# A nanobody interface on a Bifidobacterium peptidyl-prolyl cis-trans isomerase

A tryptophan in a loop near the C terminus marks the binding site on this target, a peptidyl-prolyl cis-trans isomerase from Bifidobacterium. Several helices and the turns between them supply the rest of the site. The binder is a 119-residue nanobody, numbered sequentially rather than by an antibody scheme. All structures and outcomes here come from computation, not from an assay.

Target sequence: MSVTEAVNFVAADREEAAARFAEVVRYNIRRYMRLTGKLQKDLAKAMGVTRPAVTQMLNGTTKIKLEQLYLAARELGVTVNDLIDDTYYRQDEDFVARMQENEKTVAGNSKPRFFVGLLSETEFVAGHGFEPWTSGL

Starting nanobody: QVQLQESGGGLVQAGGSLRLSCAASGITISTNHMAWYRQTPGKQRERIAIILKNGNTEYVDSVKGRFTISRDDAKNTMYLQMNSLIPEDTAVYYCNLLDLSVRDGREFWGRGTQVTVSS

A model of the two together, with the target as the first chain:
Amino acid sequence: MSVTEAVNFVAADREEAAARFAEVVRYNIRRYMRLTGKLQKDLAKAMGVTRPAVTQMLNGTTKIKLEQLYLAARELGVTVNDLIDDTYYRQDEDFVARMQENEKTVAGNSKPRFFVGLLSETEFVAGHGFEPWTSGL
Amino acid sequence: QVQLQESGGGLVQAGGSLRLSCAASGITISTNHMAWYRQTPGKQRERIAIILKNGNTEYVDSVKGRFTISRDDAKNTMYLQMNSLIPEDTAVYYCNLLDLSVRDGREFWGRGTQVTVSS
Repeated sequence: MSVTEAVNFVAADREEAAARFAEVVRYNIRRYMRLTGKLQKDLAKAMGVTRPAVTQMLNGTTKIKLEQLYLAARELGVTVNDLIDDTYYRQDEDFVARMQENEKTVAGNSKPRFFVGLLSETEFVAGHGFEPWTSGL
Repeated sequence: QVQLQESGGGLVQAGGSLRLSCAASGITISTNHMAWYRQTPGKQRERIAIILKNGNTEYVDSVKGRFTISRDDAKNTMYLQMNSLIPEDTAVYYCNLLDLSVRDGREFWGRGTQVTVSS
């Protein structure tokens, strides 16, 4: 392995790890919004930004600053540690993987149309068993 | 089995005070969101106060400044201190817990406690 190849491998690994971390954060923000009924407008007010800016953060178009992560956690009633924990992100990855594997072995089943960790807030996942808490108390 | 048990309701004169309690068993309250709801006959149940996992509280305008939600993590109990009561506060009050440890969330409810405010 050349020095150039080794450097490129290490750089790609760092980029993948950082991208996964950012996906986990966006997933958790959407999850706690869904669970609490908080809307993008609530986060926008909490962060002091516009609603479209929140949309761009949650779509991954723009980065979430450290201060914004804290303000999101506070608005959602959780901690920064809760927003970086990958427990439920990993469960959804495993769920999608299991559905894809079952599709290979069971003729006639429809493919899942969604992967919760990749959906925007406006694409609410079917099968949620409880009405979320109303935001805006 | 998760159980939420309200207590402290009753009849009180307008201007008076009551403290409601919600004792939880089978689940830890400090790692979850909790709320008080109330319901009058013929109306939908309304959420009037919340206490979030991080300790933050929120209230509807009709109770701000008069009601205070709190919790005692050691006793696994949530409270609602209700001051300056008015007849419009007459309702069945329900304890609610949103279980954050379940991927899609899960709500638990108490059986309710009656509060009656006489003029």

In the starting model, binder residues from the framework and all three CDRs surround the target's Trp133. CDR2 lies along target residues Arg74 to Val78, while CDR3 reaches the target's Arg31, Tyr88 and Asp92. Each trial changes the best design so far and is compared with it.

## The tryptophan loop and the neighbouring CDR contacts

Trial 1 changes Met34 to Tyr in CDR1 and Glu107 to Tyr in CDR3. Met34 only grazes the target's Trp133, whereas Glu107 hydrogen-bonds to it. Relative to the starting design, the pair makes the nanobody a poorer predicted binder. Tyr107 lies against target Glu131, Pro132 and Trp133, and Tyr34 remains marginal. Position 34 usually faces the nanobody core, where a tyrosine may fit badly, but the two effects are not separated.

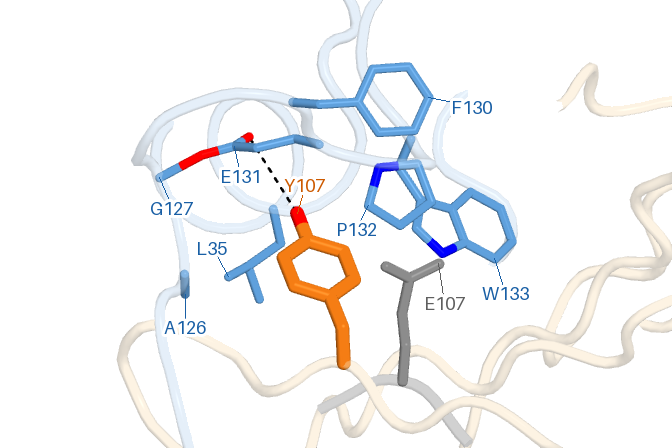
Glu107 to Tyr near target Glu131, Pro132 and Trp133, with the old side chain gray, the new one orange and target residues blue. Dashes in these pictures mark polar contacts in a single prediction; the text follows the consensus of the predictions, so the two can differ.

Trial 2 changes Gly55 to Asp in CDR2 and Arg103 to Pro in CDR3. Gly55 has no lasting contact. Arg103 forms a salt bridge with target Asp92, rests against Tyr88 and hydrogen-bonds through its backbone to Arg31. The variant is predicted to bind far worse, and it cannot be placed reliably on the target. Proline lacks both the charge and the backbone NH, while replacing a glycine may strain the CDR2 turn.

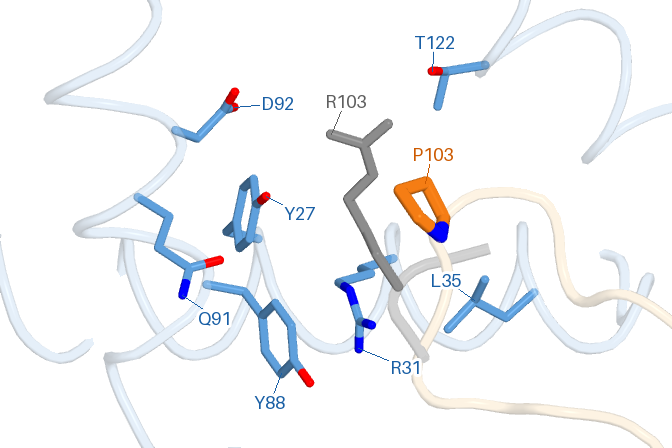
Arg103 to Pro, with target Arg31, Tyr88 and Asp92.

Trial 3 changes Lys53 to Arg and Asn54 to His in CDR2. Both original residues form backbone hydrogen bonds with target Gly77. Lys53 also pairs with target Asp82, and Asn54 touches Val78 and bonds to the Arg74 backbone. Once these changes are made, the modelled interaction is severely undermined. No dependable binding geometry emerges. The positive charge is retained, so the larger side chains may be the difficulty in this closely fitted turn.

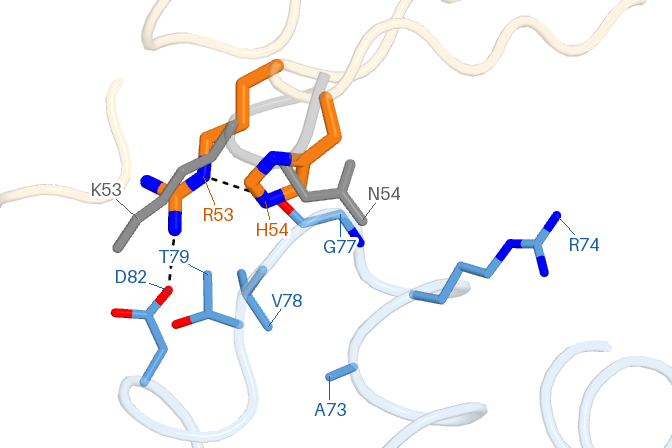
Lys53 to Arg and Asn54 to His, with target Arg74, Gly77, Val78 and Asp82.

Trial 4 changes only Glu107 to Phe, replacing the hydrogen-bond partner of target Trp133. The predicted interface is more stable, and this becomes the best design so far. Phe107 lies against target Phe130, Glu131, Pro132 and Trp133, although binder Ile50 loses contact with target Leu137. An aromatic face probably suits the proline and tryptophan rings better than a carboxylate does. Because Tyr107 made similar contacts, the loss in trial 1 may stem from Tyr34 or from the extra hydroxyl at 107.

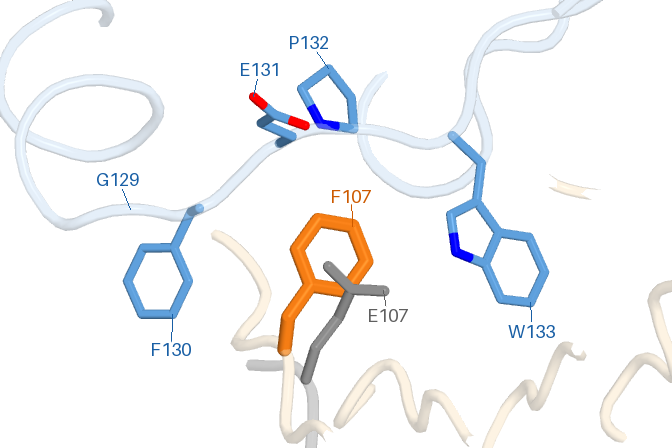
Glu107 to Phe, with target Phe130, Glu131, Pro132 and Trp133.

## The Gly77 turn and its surroundings

Trial 5 changes Lys53 to Tyr, at the residue that links to the target's Gly77 backbone and Asp82 side chain. Predicted binding is diminished in this mutant. Tyr53 touches target Val78 and hydrogen-bonds to Asp82, but the salt bridge and the Gly77 bond are gone, as is the contact of binder Phe107 with target Phe130. A neutral hydrogen bond appears to be a poor substitute for the lysine's interactions.

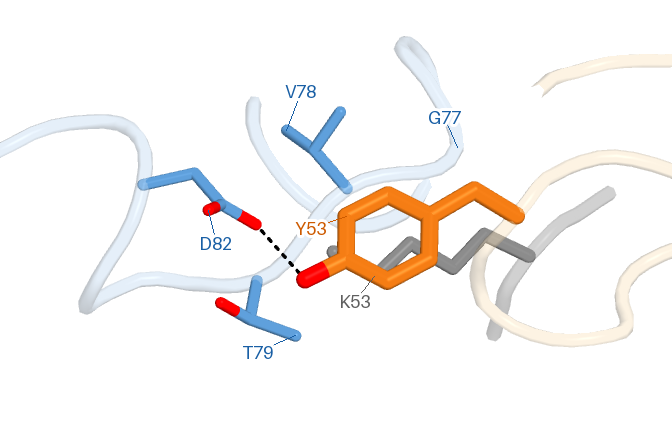
Lys53 to Tyr, with target Gly77, Val78 and Asp82.

Trial 6 changes Leu52 to Tyr in CDR2 and Phe107 to Asn. Leu52 touches target Gly77 and Trp133, and Phe107 covers the tryptophan loop. Introducing the pair is predicted to raise binding, and both changes are carried forward. Tyr52 keeps the Gly77 contact, while Asn107 makes no persistent contact. The nanobody repositions, so that its Asn54 bonds to the target's Val78 backbone and its His33 and Ala35 leave Trp133. Better seating of CDR2 may outweigh the lost aromatic contacts, although neither change is tested alone here.

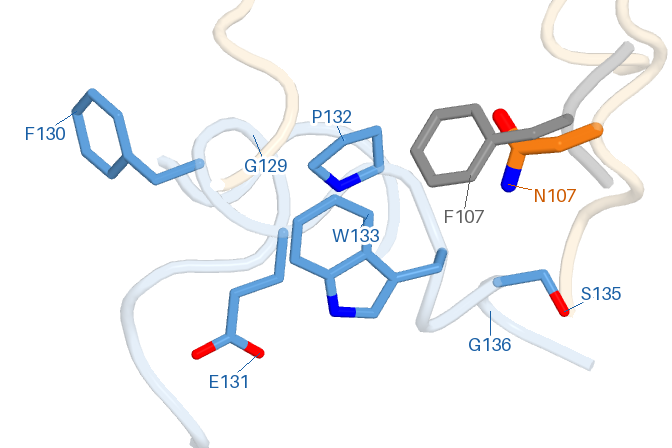
Phe107 to Asn, with target Glu131, Pro132 and Trp133.

Trial 7 changes Ser101 to Tyr in CDR3, where the backbone hydrogen-bonds to target Tyr88. Relative to the best design so far, the result is an equivalent predicted binder, and it is not retained. The Tyr88 bond persists, and a shift in placement lets binder Asn54 bond to the target's Arg74 backbone. A main-chain contact would explain the indifference to the side chain.

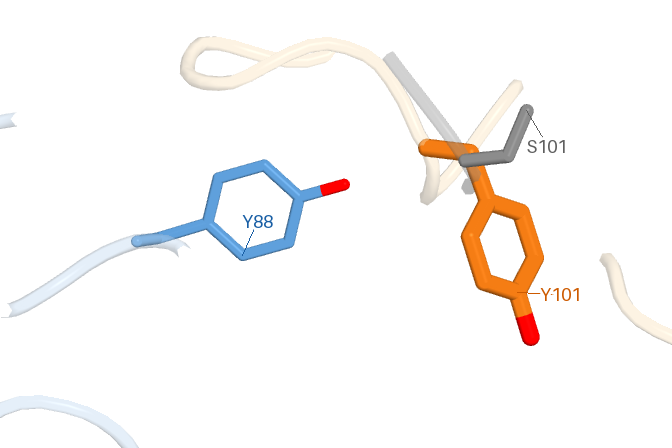
Ser101 to Tyr, with target Tyr88.

Trial 8 changes Asn54 to Tyr and, in CDR3, Leu98 to Thr. Asn54 bonds to the backbone of target Gly77 and Val78, and Leu98 rests on target Leu35. This variant is expected to bind far worse. In the altered complex, Tyr54 touches target Val78 and Thr79 without those hydrogen bonds, and Thr98 loses Leu35. Either the missing polar links or the missing hydrophobic contact could account for the decline.

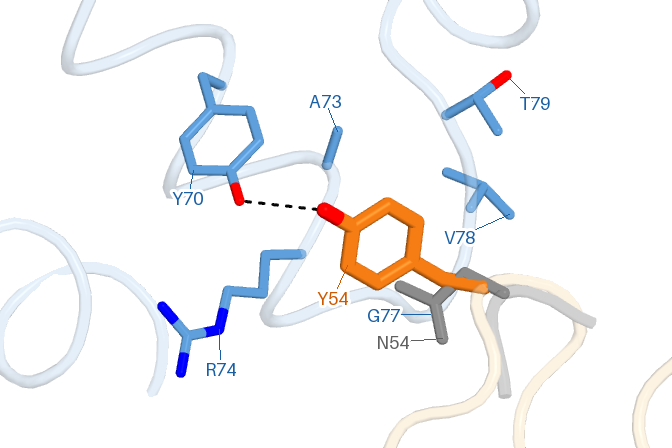
Asn54 to Tyr, with target Gly77, Val78 and Thr79.

Trial 9 changes Lys53 to Arg and Arg103 to Asp, altering the salt-bridge partners of target Asp82 and Asp92, respectively. With both in place, the predicted interaction is greatly weakened, and the model finds no reliable arrangement. Asp103 would bring a negative charge toward Asp92, so repulsion is plausible. However, Arg53 also appeared in trial 3 and may contribute.

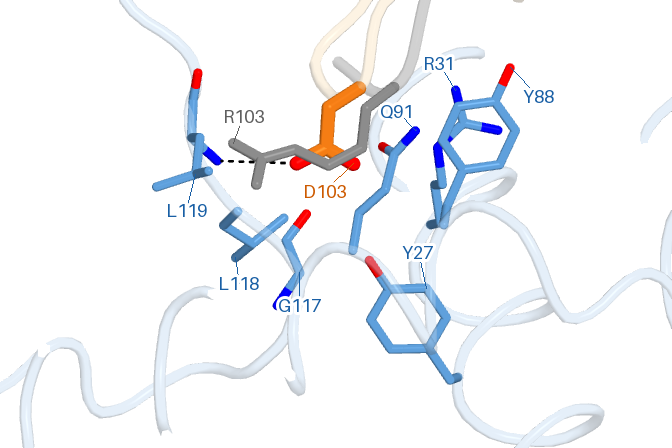
Arg103 to Asp, with target Tyr27, Arg31 and Tyr88.

Trial 10 changes His33 to Phe in CDR1 and Tyr52 back to Leu. Both original rings touch target Gly77. The modelled interface is about as stable as before, so the pair is not kept. Phe33 meets target Thr36, Val78 and Trp133, and binder Leu52, Arg47 and Ile50 also reach Trp133 as the nanobody moves. Binder Asn54 trades its backbone partner, Val78, for Arg74. Gains and losses may cancel.

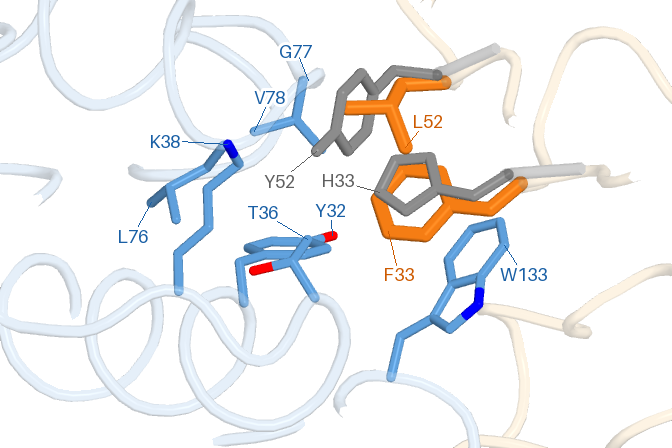
His33 to Phe and Tyr52 to Leu, with target Thr36, Gly77, Val78 and Trp133.

## CDR3 and CDR2 against the helices

Trial 11 changes Lys53 to Thr and, in CDR3, Gly105 to Tyr. Lys53 engages target Gly77 and Asp82, whereas Gly105 merely brushes target Leu35. Predicted binding of the double mutant is sharply diminished. Thr53 still bonds to Gly77 but cannot form the salt bridge, and Tyr105 finds no stable partner. Binder Arg103 also loses its bond to target Arg31 as the complex rearranges. The lost charge and a distorted CDR3 are both possible causes.

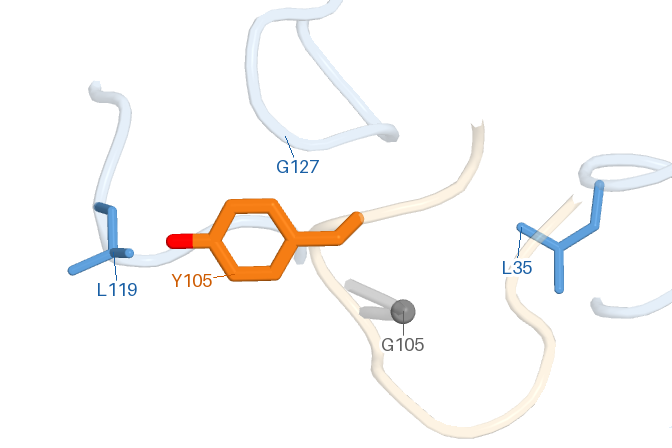
Gly105 to Tyr, with target Leu35, Leu119 and Gly127.

Trial 12 changes Val102 to Glu in CDR3, at a residue whose backbone bonds to target Arg31. The change is predicted to leave binding intact and is not adopted. The bond survives some movement of the nanobody, and the side chain probably points into solvent.

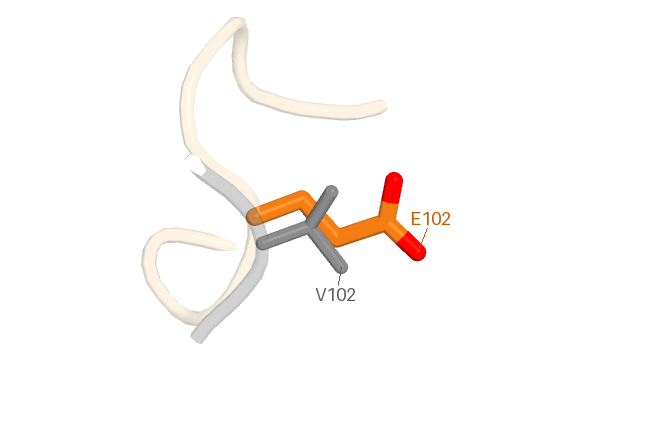
Val102 to Glu, with no target residue near enough to be drawn.

Trial 13 changes Asn54 to His and Leu98 to Ile, at the contacts with the target's Gly77 turn and Leu35, respectively. Compared with the best design so far, this is a much poorer predicted binder. His54 keeps the Gly77 bond but loses the one to Val78, and Ile98 scarcely reaches Leu35. The nanobody resettles, with its Asn56 releasing the target's Arg74 backbone. Exact shape may matter at either position, since even the leucine isomer makes less contact.

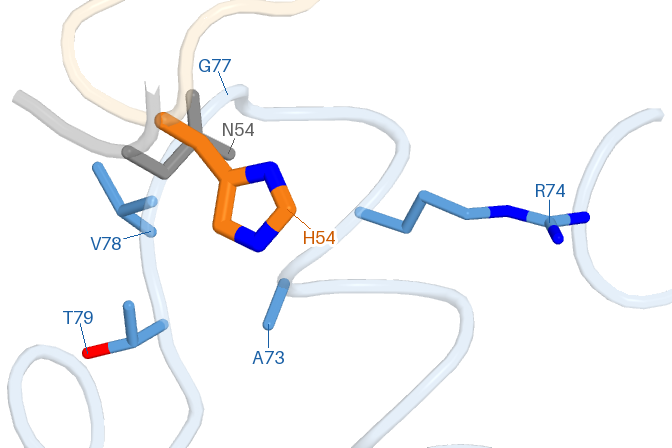
Asn54 to His, with target Arg74, Gly77 and Val78.

Trial 14 changes Asp104 to Glu and Gly105 to Leu in CDR3. Asp104 forms a salt bridge with target Arg34, and Gly105 sits at the edge of target Leu35. The variant binds worse in the prediction. Leu105 gains contact with target Leu35 and Phe124, but Glu104 loses the salt bridge. Binder Asn56, Leu98 and Ser101 also part from target Arg74, Leu35 and Tyr88, respectively. The added bulk appears to displace existing contacts.

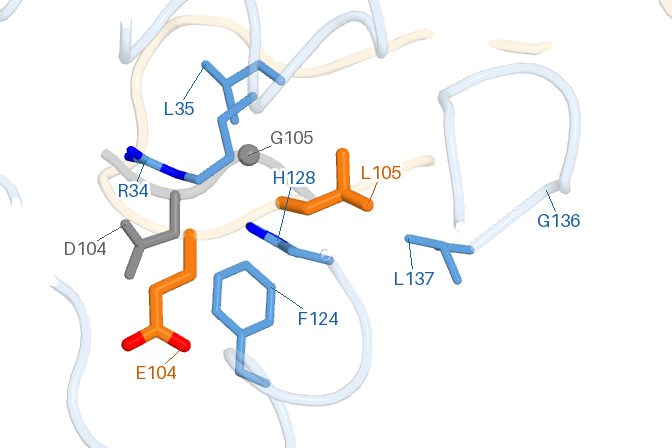
Asp104 to Glu and Gly105 to Leu, with target Arg34, Leu35 and Phe124.

Trial 15 changes Glu58 to Tyr in CDR2 and Arg103 to Tyr. Glu58 pairs with target Lys38, though it also lies near the like-charged Glu75, and Arg103 pairs with target Asp92. After these changes, the computed interaction is badly undermined. Tyr58 makes no sustained contact, while Tyr103 touches Asp92 and bonds through its backbone to target Arg34. Binder Asn56 again releases target Arg74. The loss of two salt bridges is a likely explanation, though their shares are unknown.

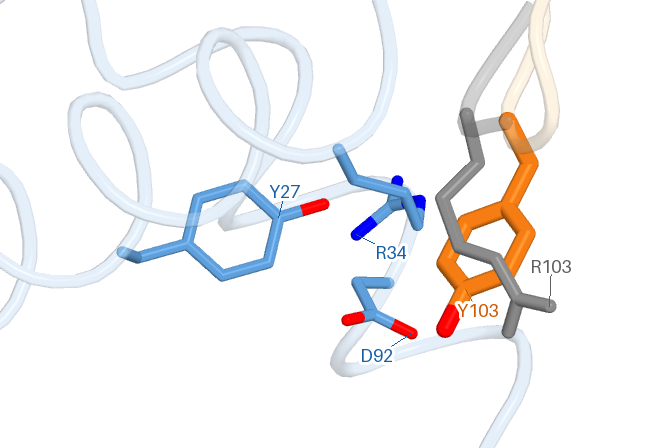
Arg103 to Tyr, with target Tyr27, Arg34 and Asp92 and the old binder laid onto the new pose.

Trial 16 changes Asn56 to Phe in CDR2 and Leu100 to Lys in CDR3. Asn56 bonds to the target's Arg74 backbone, and the Leu100 backbone bonds to target Arg31. The predicted interface is far less stable. Phe56 has no regular partner, while Lys100 meets target Tyr32 and forms a salt bridge with Asp82. Binder His33, Tyr52 and Lys53 all lose target Gly77. The new lysine may compete for Asp82, or the loss of Asn56 may unseat CDR2.

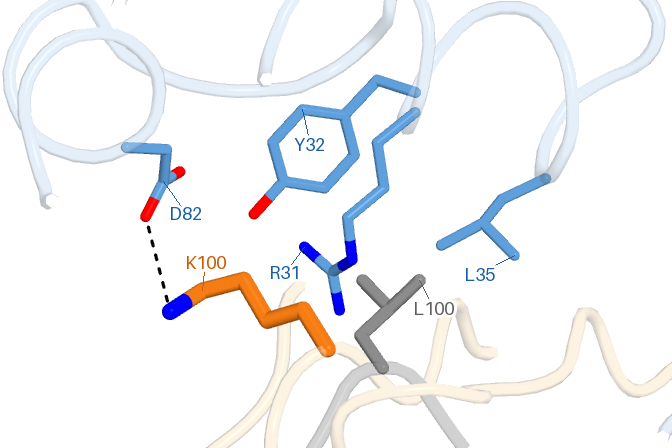
Leu100 to Lys, with target Arg31, Tyr32 and Asp82.

## The surface between Thr36 and Gly77

Trial 17 changes His33 to Phe and Asn107 to Phe. His33 touches target Gly77, and Asn107 has no consistent contact. Predicted binding is enhanced in this mutant, which becomes the best design so far. Phe33 spans target Thr36, Gly77 and Val78, and Phe107 again covers Glu131, Pro132 and Trp133. With the accompanying movement, the binder's Leu100 backbone gains a bond to target Tyr88. Both rings plausibly bury nonpolar surface, although only Phe107 has been tested alone, in an earlier background.

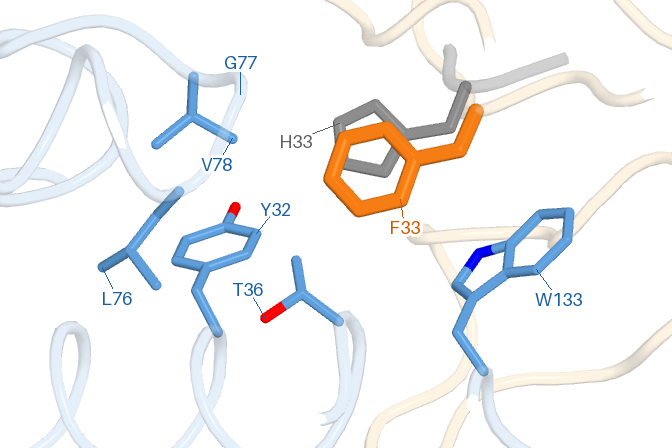
His33 to Phe, with target Thr36, Gly77, Val78 and Trp133.

Trial 18 changes Tyr52 to Leu, removing a ring that now touches target Thr36 and Gly77. Introducing leucine is predicted to lower binding, so tyrosine stays. Leu52 keeps only Gly77, and the nanobody shifts, losing the bonds from its Asn54 to target Val78 and from its Leu100 to target Tyr88. The Val78 bond arrived with Tyr52 in trial 6 and left with it in trial 10, which suggests that the tyrosine helps to position CDR2.

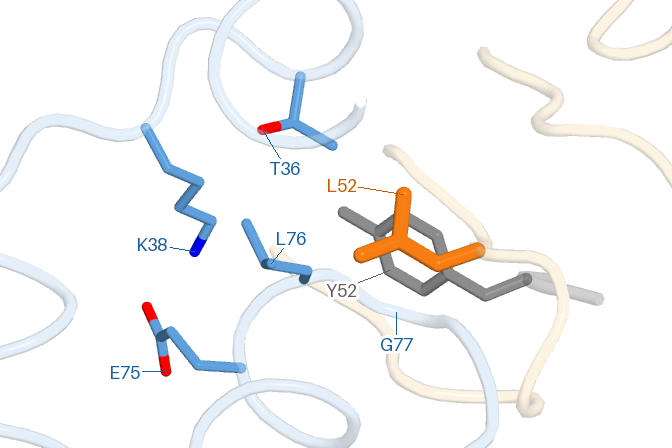
Tyr52 to Leu, with target Thr36, Leu76 and Gly77.

## The interface as a whole

The best design overall comes from trial 17 and differs from the start by His33 to Phe, Leu52 to Tyr and Glu107 to Phe. It is predicted to bind far better than the starting nanobody, and its interface is modelled with confidence.

Final nanobody: QVQLQESGGGLVQAGGSLRLSCAASGITISTNFMAWYRQTPGKQRERIAIIYKNGNTEYVDSVKGRFTISRDDAKNTMYLQMNSLIPEDTAVYYCNLLDLSVRDGRFFWGRGTQVTVSS

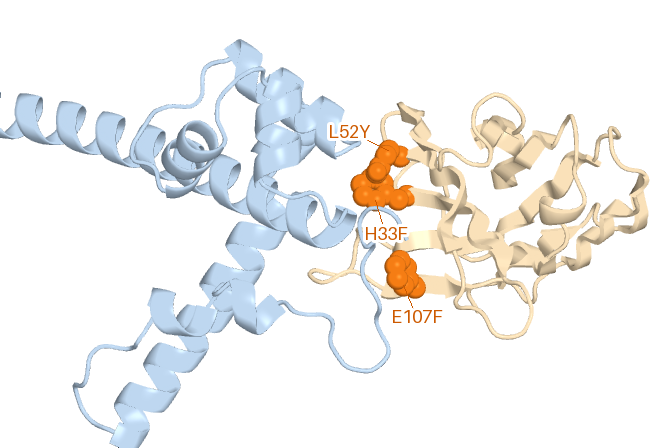
The final complex, with the target pale blue, the binder pale orange and the side chains that differ from the start as orange spheres.

The predictions favor aromatic side chains at three binder positions: phenylalanine at 107 against target Pro132 and Trp133, and tyrosine at 52 with phenylalanine at 33 over target Thr36 and Gly77. The first two have support from single changes, while Phe33 is supported only in combination.

Around these rings, the predictions favor keeping the binder's Lys53 opposite target Asp82, the compact, polar Asn54 and Asn56 along the target backbone from Arg74 to Val78, and Leu98 against target Leu35. They also favor the salt bridges from Glu58 to target Lys38 and from Arg103 to target Asp92. Apart from Lys53, these preferences rest on paired changes. Positions 101 and 102 bind through their backbones and tolerate the replacements tried.

Designs fare worse in the models when they enlarge residues in the CDR2 turn, remove those salt bridges, put bulk at Gly105 or add a lysine at 100. New contacts are best avoided where they come at the cost of the existing hydrogen bonds and charge pairs.